Substitutions in a nanobody against a Simkania metalloprotease

The target is a CPBP family intramembrane metalloprotease from Simkania.

Target sequence: MTTEVKDNFLQATFRPYFHVPTVRTVAIGLGIGAGALVTTYFCFESCPWFGKTFAGVELLPKTESKAILYGLGLVVGVVTPFFEESQHRAKLENPSHLDIGINSLFYGLISGLLPGSLELRVARVFLGTLTGLFFCAARVAADDVWAPAIAHTLCNLAALKSYF

Starting nanobody, numbered sequentially along the chain: QVKLEESGGGSVQTGGSLRLTCAASGRTPSITLMGWFRQAPGKEREFVSGIGWITGATGYADSVKGRFTISRDNAKNTVDLQMNSLKPEDTAIYYCAAIRAFGLPPYGGGYDYWGQGTQVTVSS

Backbone model:
Amino acid sequence: MTTEVKDNFLQATFRPYFHVPTVRTVAIGLGIGAGALVTTYFCFESCPWFGKTFAGVELLPKTESKAILYGLGLVVGVVTPFFEESQHRAKLENPSHLDIGINSLFYGLISGLLPGSLELRVARVFLGTLTGLFFCAARVAADDVWAPAIAHTLCNLAALKSYF
Amino acid sequence: QVKLEESGGGSVQTGGSLRLTCAASGRTPSITLMGWFRQAPGKEREFVSGIGWITGATGYADSVKGRFTISRDNAKNTVDLQMNSLKPEDTAIYYCAAIRAFGLPPYGGGYDYWGQGTQVTVSS
């Protein structure tokens, strides 16, 4: 007889990470994360519209406190990626190409709900869908939610580097 | 760590020309896009022009197309804005800006670095 243990919200959210990822999983996460970064780099390089559209958008609030800055950096750079990948990719097991497309588009559409002009929302939908495809690829390639979480974390940390 | 310094601003009469230069110095990690913004008194800062670091792709605000030309010099690590056929409405503080490579689009990724600005005044 097994005893059912009810997880609170935090335990349910992070339970998919309660194992040690393999070296292969980590390598996949880092490799696909780097691919997403390179792709994003060329989107901005090839289309100044993205630079125009994202002008003035801040990832972290301005603060003189280093403790607050590092705390916010940890949340946005690490905690948020792991939370989001648990919500979006943890249950994505043996997905079809259509499942991947729907997952990625849904992730992009949620990104477009963030406050901003119509142009900024459209840009967020496009780039969120694109990065979603990379994170789905990591999920499928590694069969482990650790891989997209690592890829996503790499992307967020790269975006935050200018603050530190 | 990246320092952007604008130069070339000043006063000119309608129909005149000015050339702005932005020099990047200090620790210069990969930069994806450099560009120019301007801000007139009482108005929000607006995009003027941008150029991709590797591809050389250019973009212009509709208000300056055909009159302004952005270019860059990889050897000098500078970006220039040639402003021709200047109009009084071009009067503003012009800011150089740069985006660090590997911005994360879904949450942000705006320009990371800004210069101090240079005044351009176009008189009638």

Every structure and effect on binding described here is a computer prediction, not an experimental measurement.

Candidate 1. D112A, in the nanobody's CDR3, gives a predicted gain and becomes the parent sequence. Asp112 only grazes target Ser162, and alanine lies just as lightly against target Ala55. The larger changes are nearby: nanobody Arg100 forms a hydrogen bond to Ser162, while Ile99 and Ala101 settle against target Lys52 and Gly51. Removing a charge with no strong partner may help the loop seat itself.

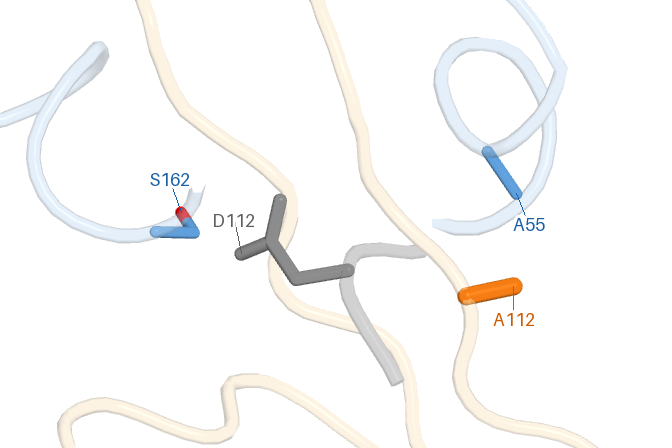
D112A beside target Ala55 and Ser162, with the old side chain in gray, the new one in orange and target residues in blue. Dashes in these pictures mark polar contacts in a single prediction; the text counts only contacts that most of the models share.

Candidate 2. P106A, in CDR3, leaves computed binding about level, so the parent sequence stands. Pro106 rests on target Tyr107 and Ser111. Alanine keeps the Tyr107 contact and makes a backbone hydrogen bond to Ser111, but the bonds from nanobody Arg100 to target Ser162 and from nanobody Pro105 to target His152 disappear. The proline ring seems dispensable when its replacement is small.

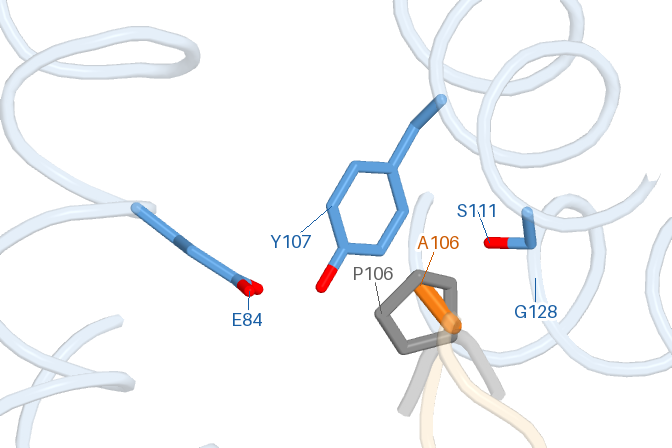
P106A with target Glu84, Tyr107, Ser111 and Gly128.

Candidate 3. With P105R, also in CDR3, computed binding goes down, and the substitution is dropped. Pro105 fits against target Thr131, Phe135, His152 and Cys155, and its backbone bonds to His152. Arginine instead makes a salt bridge with target Glu84 and hydrogen bonds to target Tyr107 and Ser111. These polar links apparently cannot repay the loss of a compact ring fitted to a largely nonpolar surface.

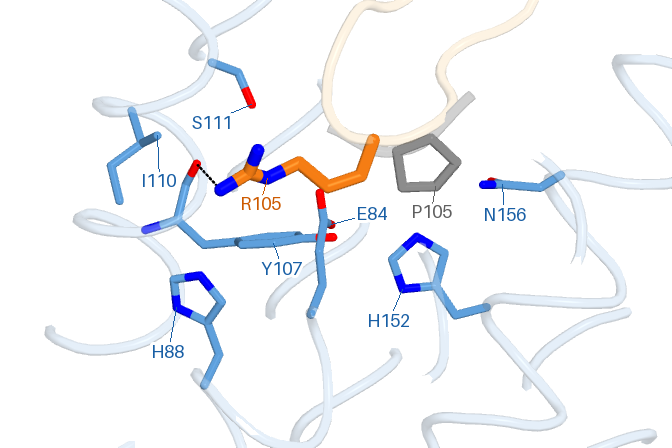
P105R among target Glu84, Tyr107, Ser111 and His152.

Candidate 4. Y111F is expected to make a stronger binder and is carried forward. In CDR3, Tyr111 makes only glancing contact with target Ala55, whereas phenylalanine lies against target Ser162 and Tyr163. The neighboring nanobody Gly110 also gains a backbone hydrogen bond with target Gly56. Without its hydroxyl, the ring probably settles more easily against the target's last helix.

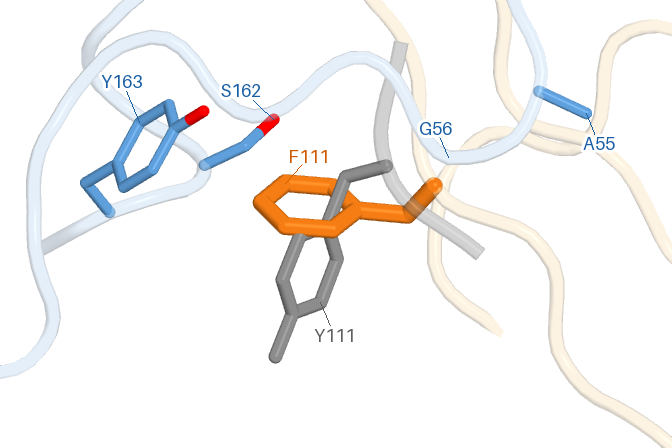
Y111F near target Ala55, Gly56, Ser162 and Tyr163.

Candidate 5. L104V brings no appreciable predicted change and is not kept. CDR3 residue Leu104 reaches target Leu59, Val76, Asn156, Ala159 and Leu160; the shorter valine meets His152 and Cys155 instead. New contacts from nanobody Ile31 and Thr32 to target Tyr41, and from framework Phe37 to target Ala55, may offset what is surrendered.

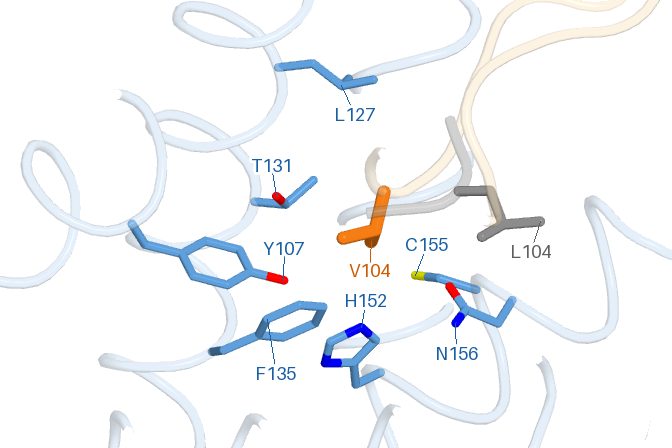
L104V with target Phe135, His152, Cys155 and Asn156.

Candidate 6. R100T produces a predicted loss, and the parent sequence keeps its CDR3 arginine. Arg100 hydrogen-bonds to target Ser162, which threonine hardly reaches. Nanobody Ile99 also leaves target Lys52, and Leu104 leaves target Val76. Threonine can form hydrogen bonds, but this position seems to need arginine's length to deliver one.

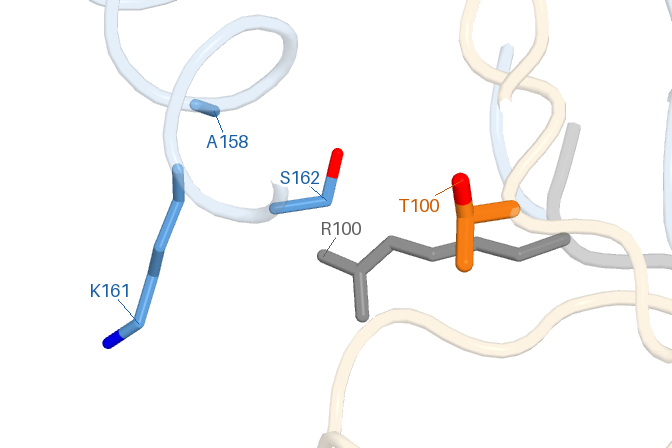
R100T beside target Ala158, Lys161 and Ser162.

Candidate 7. L104I lowers computed binding and is set aside. Isoleucine retains leucine's contacts with target Asn156 and Ala159 but gives up Leu59, Val76 and Leu160, and the bond between nanobody Gly110 and target Gly56 is lost. Branching close to the backbone may limit its reach. Valine branches there too and is tolerated, however, so branching alone does not explain the result.

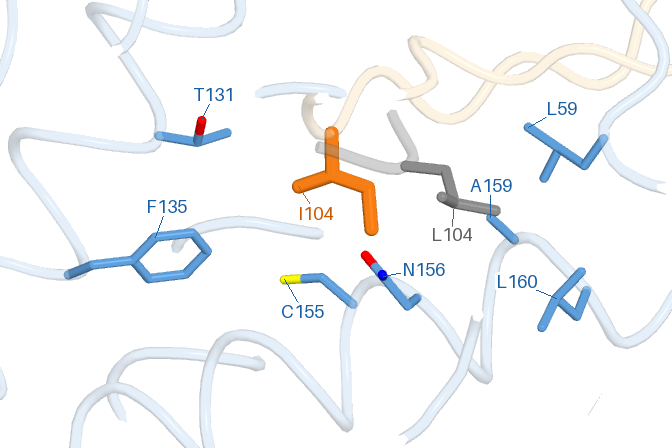
L104I with target Leu59, Asn156, Ala159 and Leu160.

Candidate 8. G110A causes a large predicted loss, so glycine stays in this CDR3 position. The Gly110 backbone hydrogen-bonds to the backbones of target Phe54, Gly56 and Val57, where a helix runs into a loop. Alanine merely presses against Phe54 and forms none of these bonds. Even a methyl group probably prevents the close approach or the backbone angles that the pairing requires.

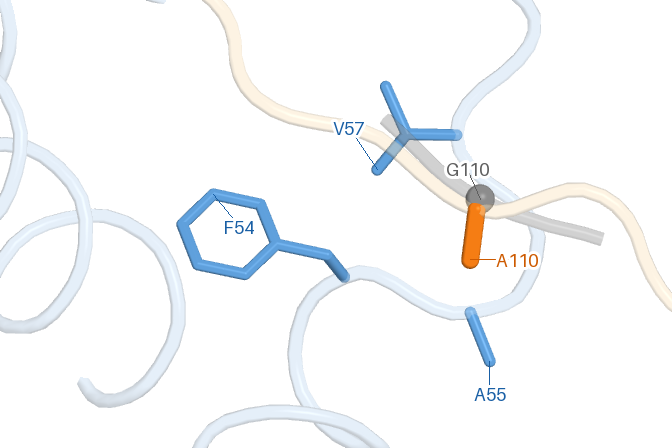
G110A against target Phe54, Ala55 and Val57.

Candidate 9. With G59R, in CDR2, computed binding falls sharply, and the candidate is discarded. Gly59 sits just within reach of target Pro48. The arginine variant has no reliably modelled binding position, so its contacts are unknown. One plausible reading is that a long, charged side chain has no room beside the target helix.

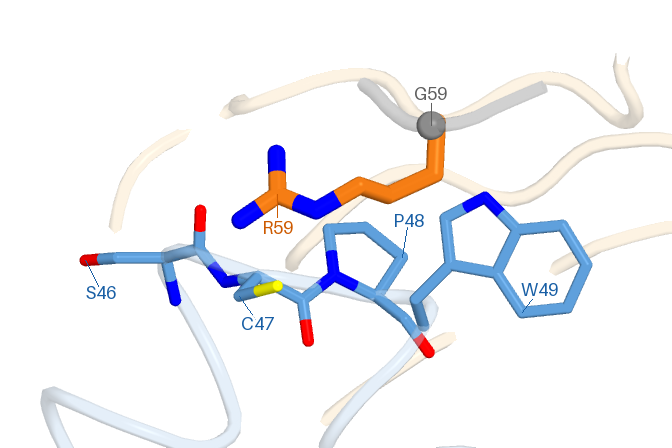
G59R laid onto the parent sequence's pose, near target Ser46, Cys47, Pro48 and Trp49.

Candidate 10. G108N is expected to give a weaker binder and is not adopted. In CDR3, Gly108 lightly brushes target Phe54, Val57, Leu59 and Leu127. Asparagine makes firmer contact with Phe54 and Leu127, but nanobody Tyr107 loses its backbone hydrogen bond to target Arg124. The likely cost is placing a polar amide among hydrophobic side chains that offer it no hydrogen bond.

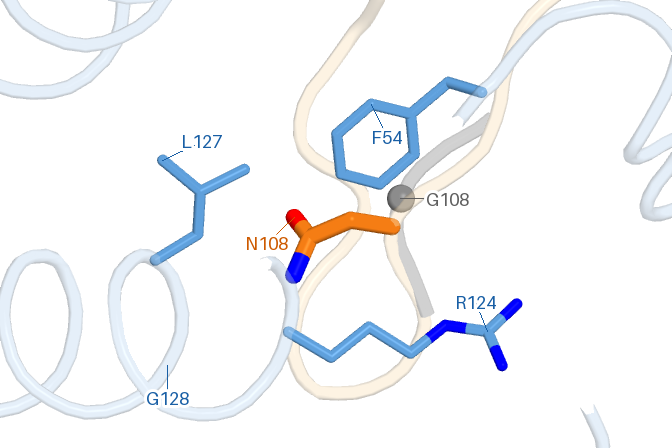
G108N with target Phe54, Arg124, Leu127 and Gly128.

Candidate 11. T55E in CDR2, together with Y107R and G109N in CDR3, gives a large predicted loss, and none is kept. In the parent sequence, nanobody Thr55 hydrogen-bonds to target Glu45, nanobody Tyr107 lies on target Leu59 and Leu114, and Gly109 skims target Phe54 and Val57. The variant cannot be placed with confidence. Glutamate could repel Glu45, and the other substitutions put polar groups near hydrophobic surfaces, but their effects cannot be separated.

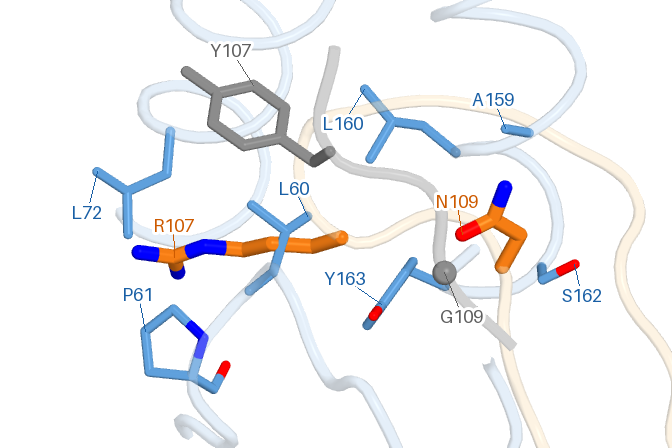
Y107R and G109N laid onto the parent sequence's pose, with target Leu60, Pro61, Leu72 and Tyr163.

Candidate 12. Computed binding drops steeply with T32I, in CDR1, and the parent sequence is unchanged. Thr32 nestles against target Phe44 and Glu45. Isoleucine yields no dependable model of the complex, so any explanation is tentative: a bulkier side chain without a hydroxyl may fit poorly next to the glutamate.

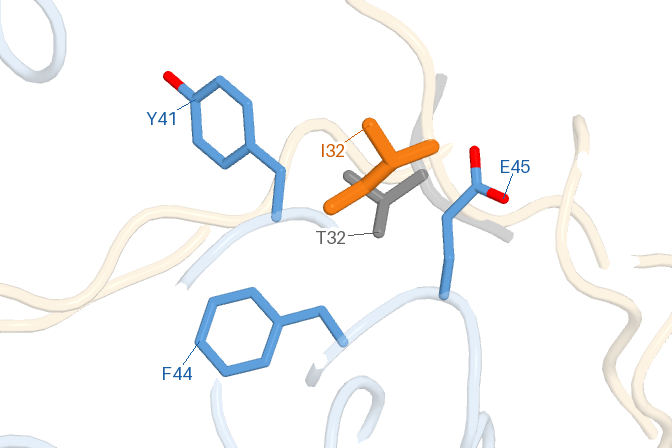
T32I beside target Tyr41, Phe44 and Glu45.

Candidate 13. F102P makes for a much weaker predicted binder and is abandoned. CDR3 residue Phe102 contacts target Ala159, whereas proline lies toward target Phe44 and Phe54. Around it, nanobody Ile99, Ala101 and Leu104 lose their contacts with target Lys52, Gly51 and Leu160, respectively. Proline restricts the backbone, and these scattered losses suggest that it distorts this stretch of the loop.

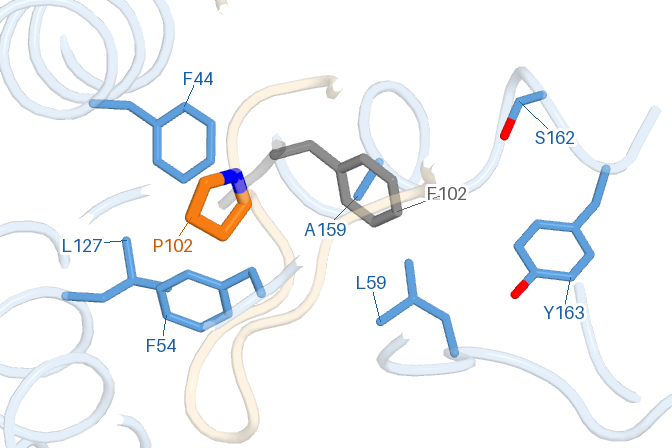
F102P among target Phe44, Phe54, Ala159 and Tyr163.

Candidate 14. G50I, in CDR2, results in a predicted loss and goes no further. Isoleucine turns glycine's faint contact with target Pro48 into real packing, but nanobody Ile99 comes away from target Lys52. Filling the gap may shift the nanobody against this helix, although the contacts, which are mostly gains, do not clearly account for the outcome.

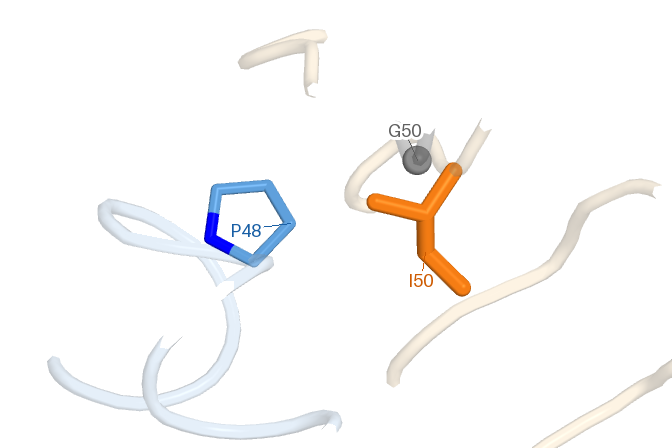
G50I next to target Pro48.

Candidate 15. With Y107L, computed binding goes up, and this CDR3 variant becomes the parent sequence. Nanobody Tyr107 contacts target Leu59 and Leu114 and makes a backbone hydrogen bond to target Arg124. Leucine keeps only Leu114 of these and adds target Ser111. Meanwhile, nanobody Pro106 gains a backbone bond to Ser111, and Phe102 reaches target Tyr163. The benefit may come from a better fit of the surrounding loop.

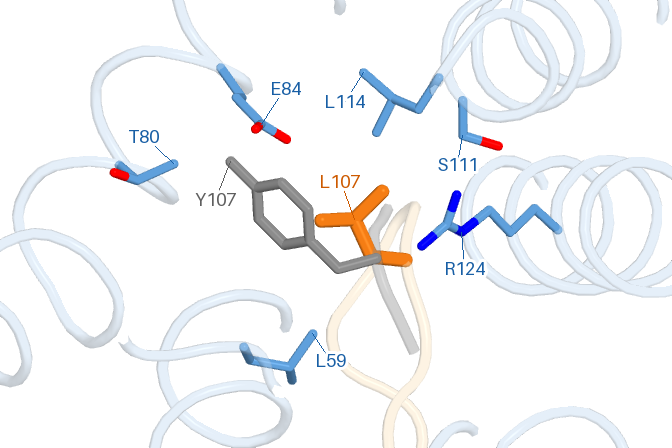
Y107L with target Leu59, Ser111, Leu114 and Arg124.

Candidate 16. P106Y brings a large predicted loss, so proline remains. Tyrosine keeps proline's packing on target Tyr107 and Ser111, extends to Glu84 and Ile110, and hydrogen-bonds to His88. However, the backbone bond to Ser111 goes, as do contacts from nanobody Ala101, Phe102 and Leu104 to target Gly51, Tyr163 and Val76. Since alanine is tolerated here, the probable fault is bulk that displaces the rest of CDR3.

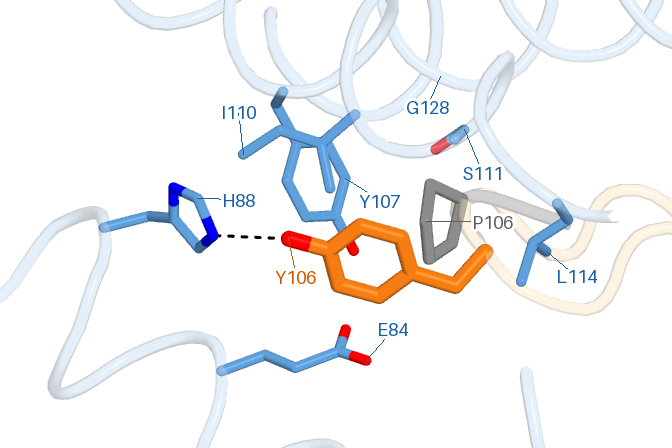
P106Y among target Glu84, His88, Tyr107, Ile110 and Ser111.

Candidate 17. L33A, in CDR1, is expected to bind far more weakly and is not retained. Leu33 covers target Pro48 and Gly51, a stretch of helix with little side-chain bulk of its own. No convincing complex emerges for the alanine variant. Presumably leucine supplies hydrophobic volume that a methyl group cannot replace.

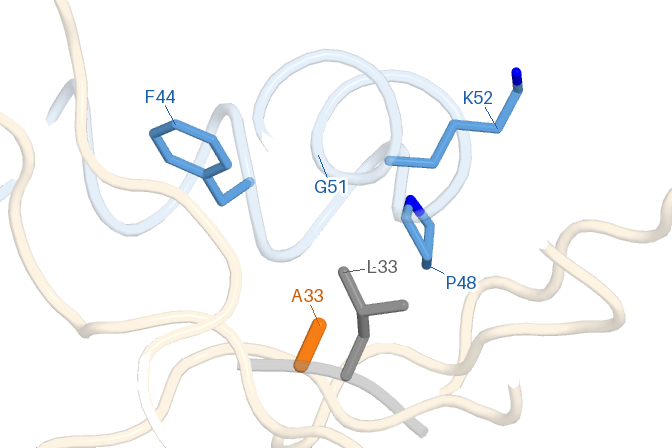
L33A near target Phe44, Pro48, Gly51 and Lys52.

Candidate 18. L104F, L107Y and G108F, all in CDR3, together give a predicted gain and are carried forward. Phe104 keeps all of leucine's contacts and adds target Leu60 and Tyr163. Restored nanobody Tyr107 holds target Ser111 and Leu114, as leucine does, and adds Ile110. Phe108 packs against target Thr40, Phe54 and Leu127, where glycine makes only light contacts. The rings plausibly fill hydrophobic space more completely, but no single substitution can be credited.

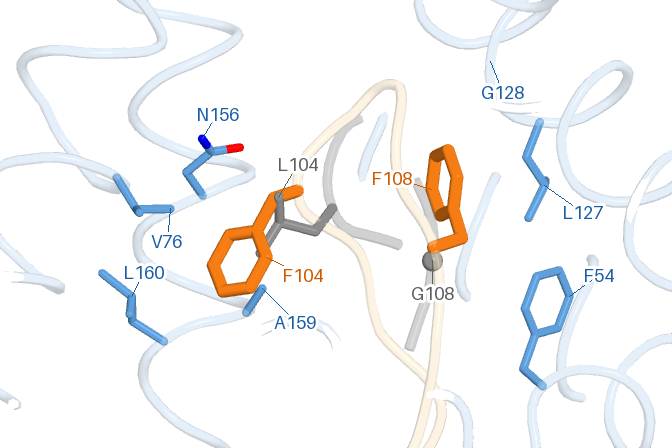
L104F and G108F with target Phe54, Val76, Leu127, Asn156, Ala159 and Leu160.

Candidate 18 is the best design overall, with a confidently modelled interface and much stronger predicted binding than the starting nanobody. Its net substitutions are L104F, G108F, Y111F and D112A.

Final sequence: QVKLEESGGGSVQTGGSLRLTCAASGRTPSITLMGWFRQAPGKEREFVSGIGWITGATGYADSVKGRFTISRDNAKNTVDLQMNSLKPEDTAIYYCAAIRAFGFPPYFGGFAYWGQGTQVTVSS

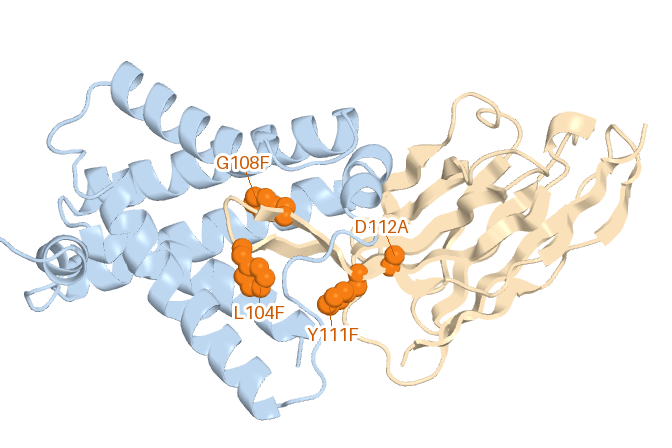
The whole final complex, with the target in pale blue, the nanobody in pale orange and side chains that differ from the start as orange spheres.

Against this target, the predictions favor a largely hydrophobic CDR3 spread across several helices. Phenylalanines at nanobody positions 102, 104 and 111 gather around target Tyr163, with Phe104 extending to Leu59, Val76 and Leu160, while Phe108 meets target Phe54 and Leu127. The support for Phe104 and Phe108 comes only from their combination with nanobody Tyr107; without them, leucine is preferred at 107. Position 112 does better with alanine than with aspartate.

These side chains appear to depend on a precisely placed backbone. The predictions favor proline at 105, a compact residue at 106 and glycine at 110, which pairs with the target backbone at Phe54, Gly56 and Val57. The long Arg100 provides a hydrogen bond to target Ser162. Outside CDR3, nanobody Thr32 and Leu33 rest on the target surface from Phe44 to Gly51, and residues 53 to 55 hydrogen-bond to target Glu45.

The predictions disfavor bulky replacements at nanobody positions 32, 50, 59 and 106, even a methyl at 110, and shorter side chains at 33 and 100. They also disfavor proline at 102, isoleucine at 104, arginine at 105 and asparagine at 108. An added salt bridge or hydrogen bond is not expected to help if it costs the fit of the surrounding loop.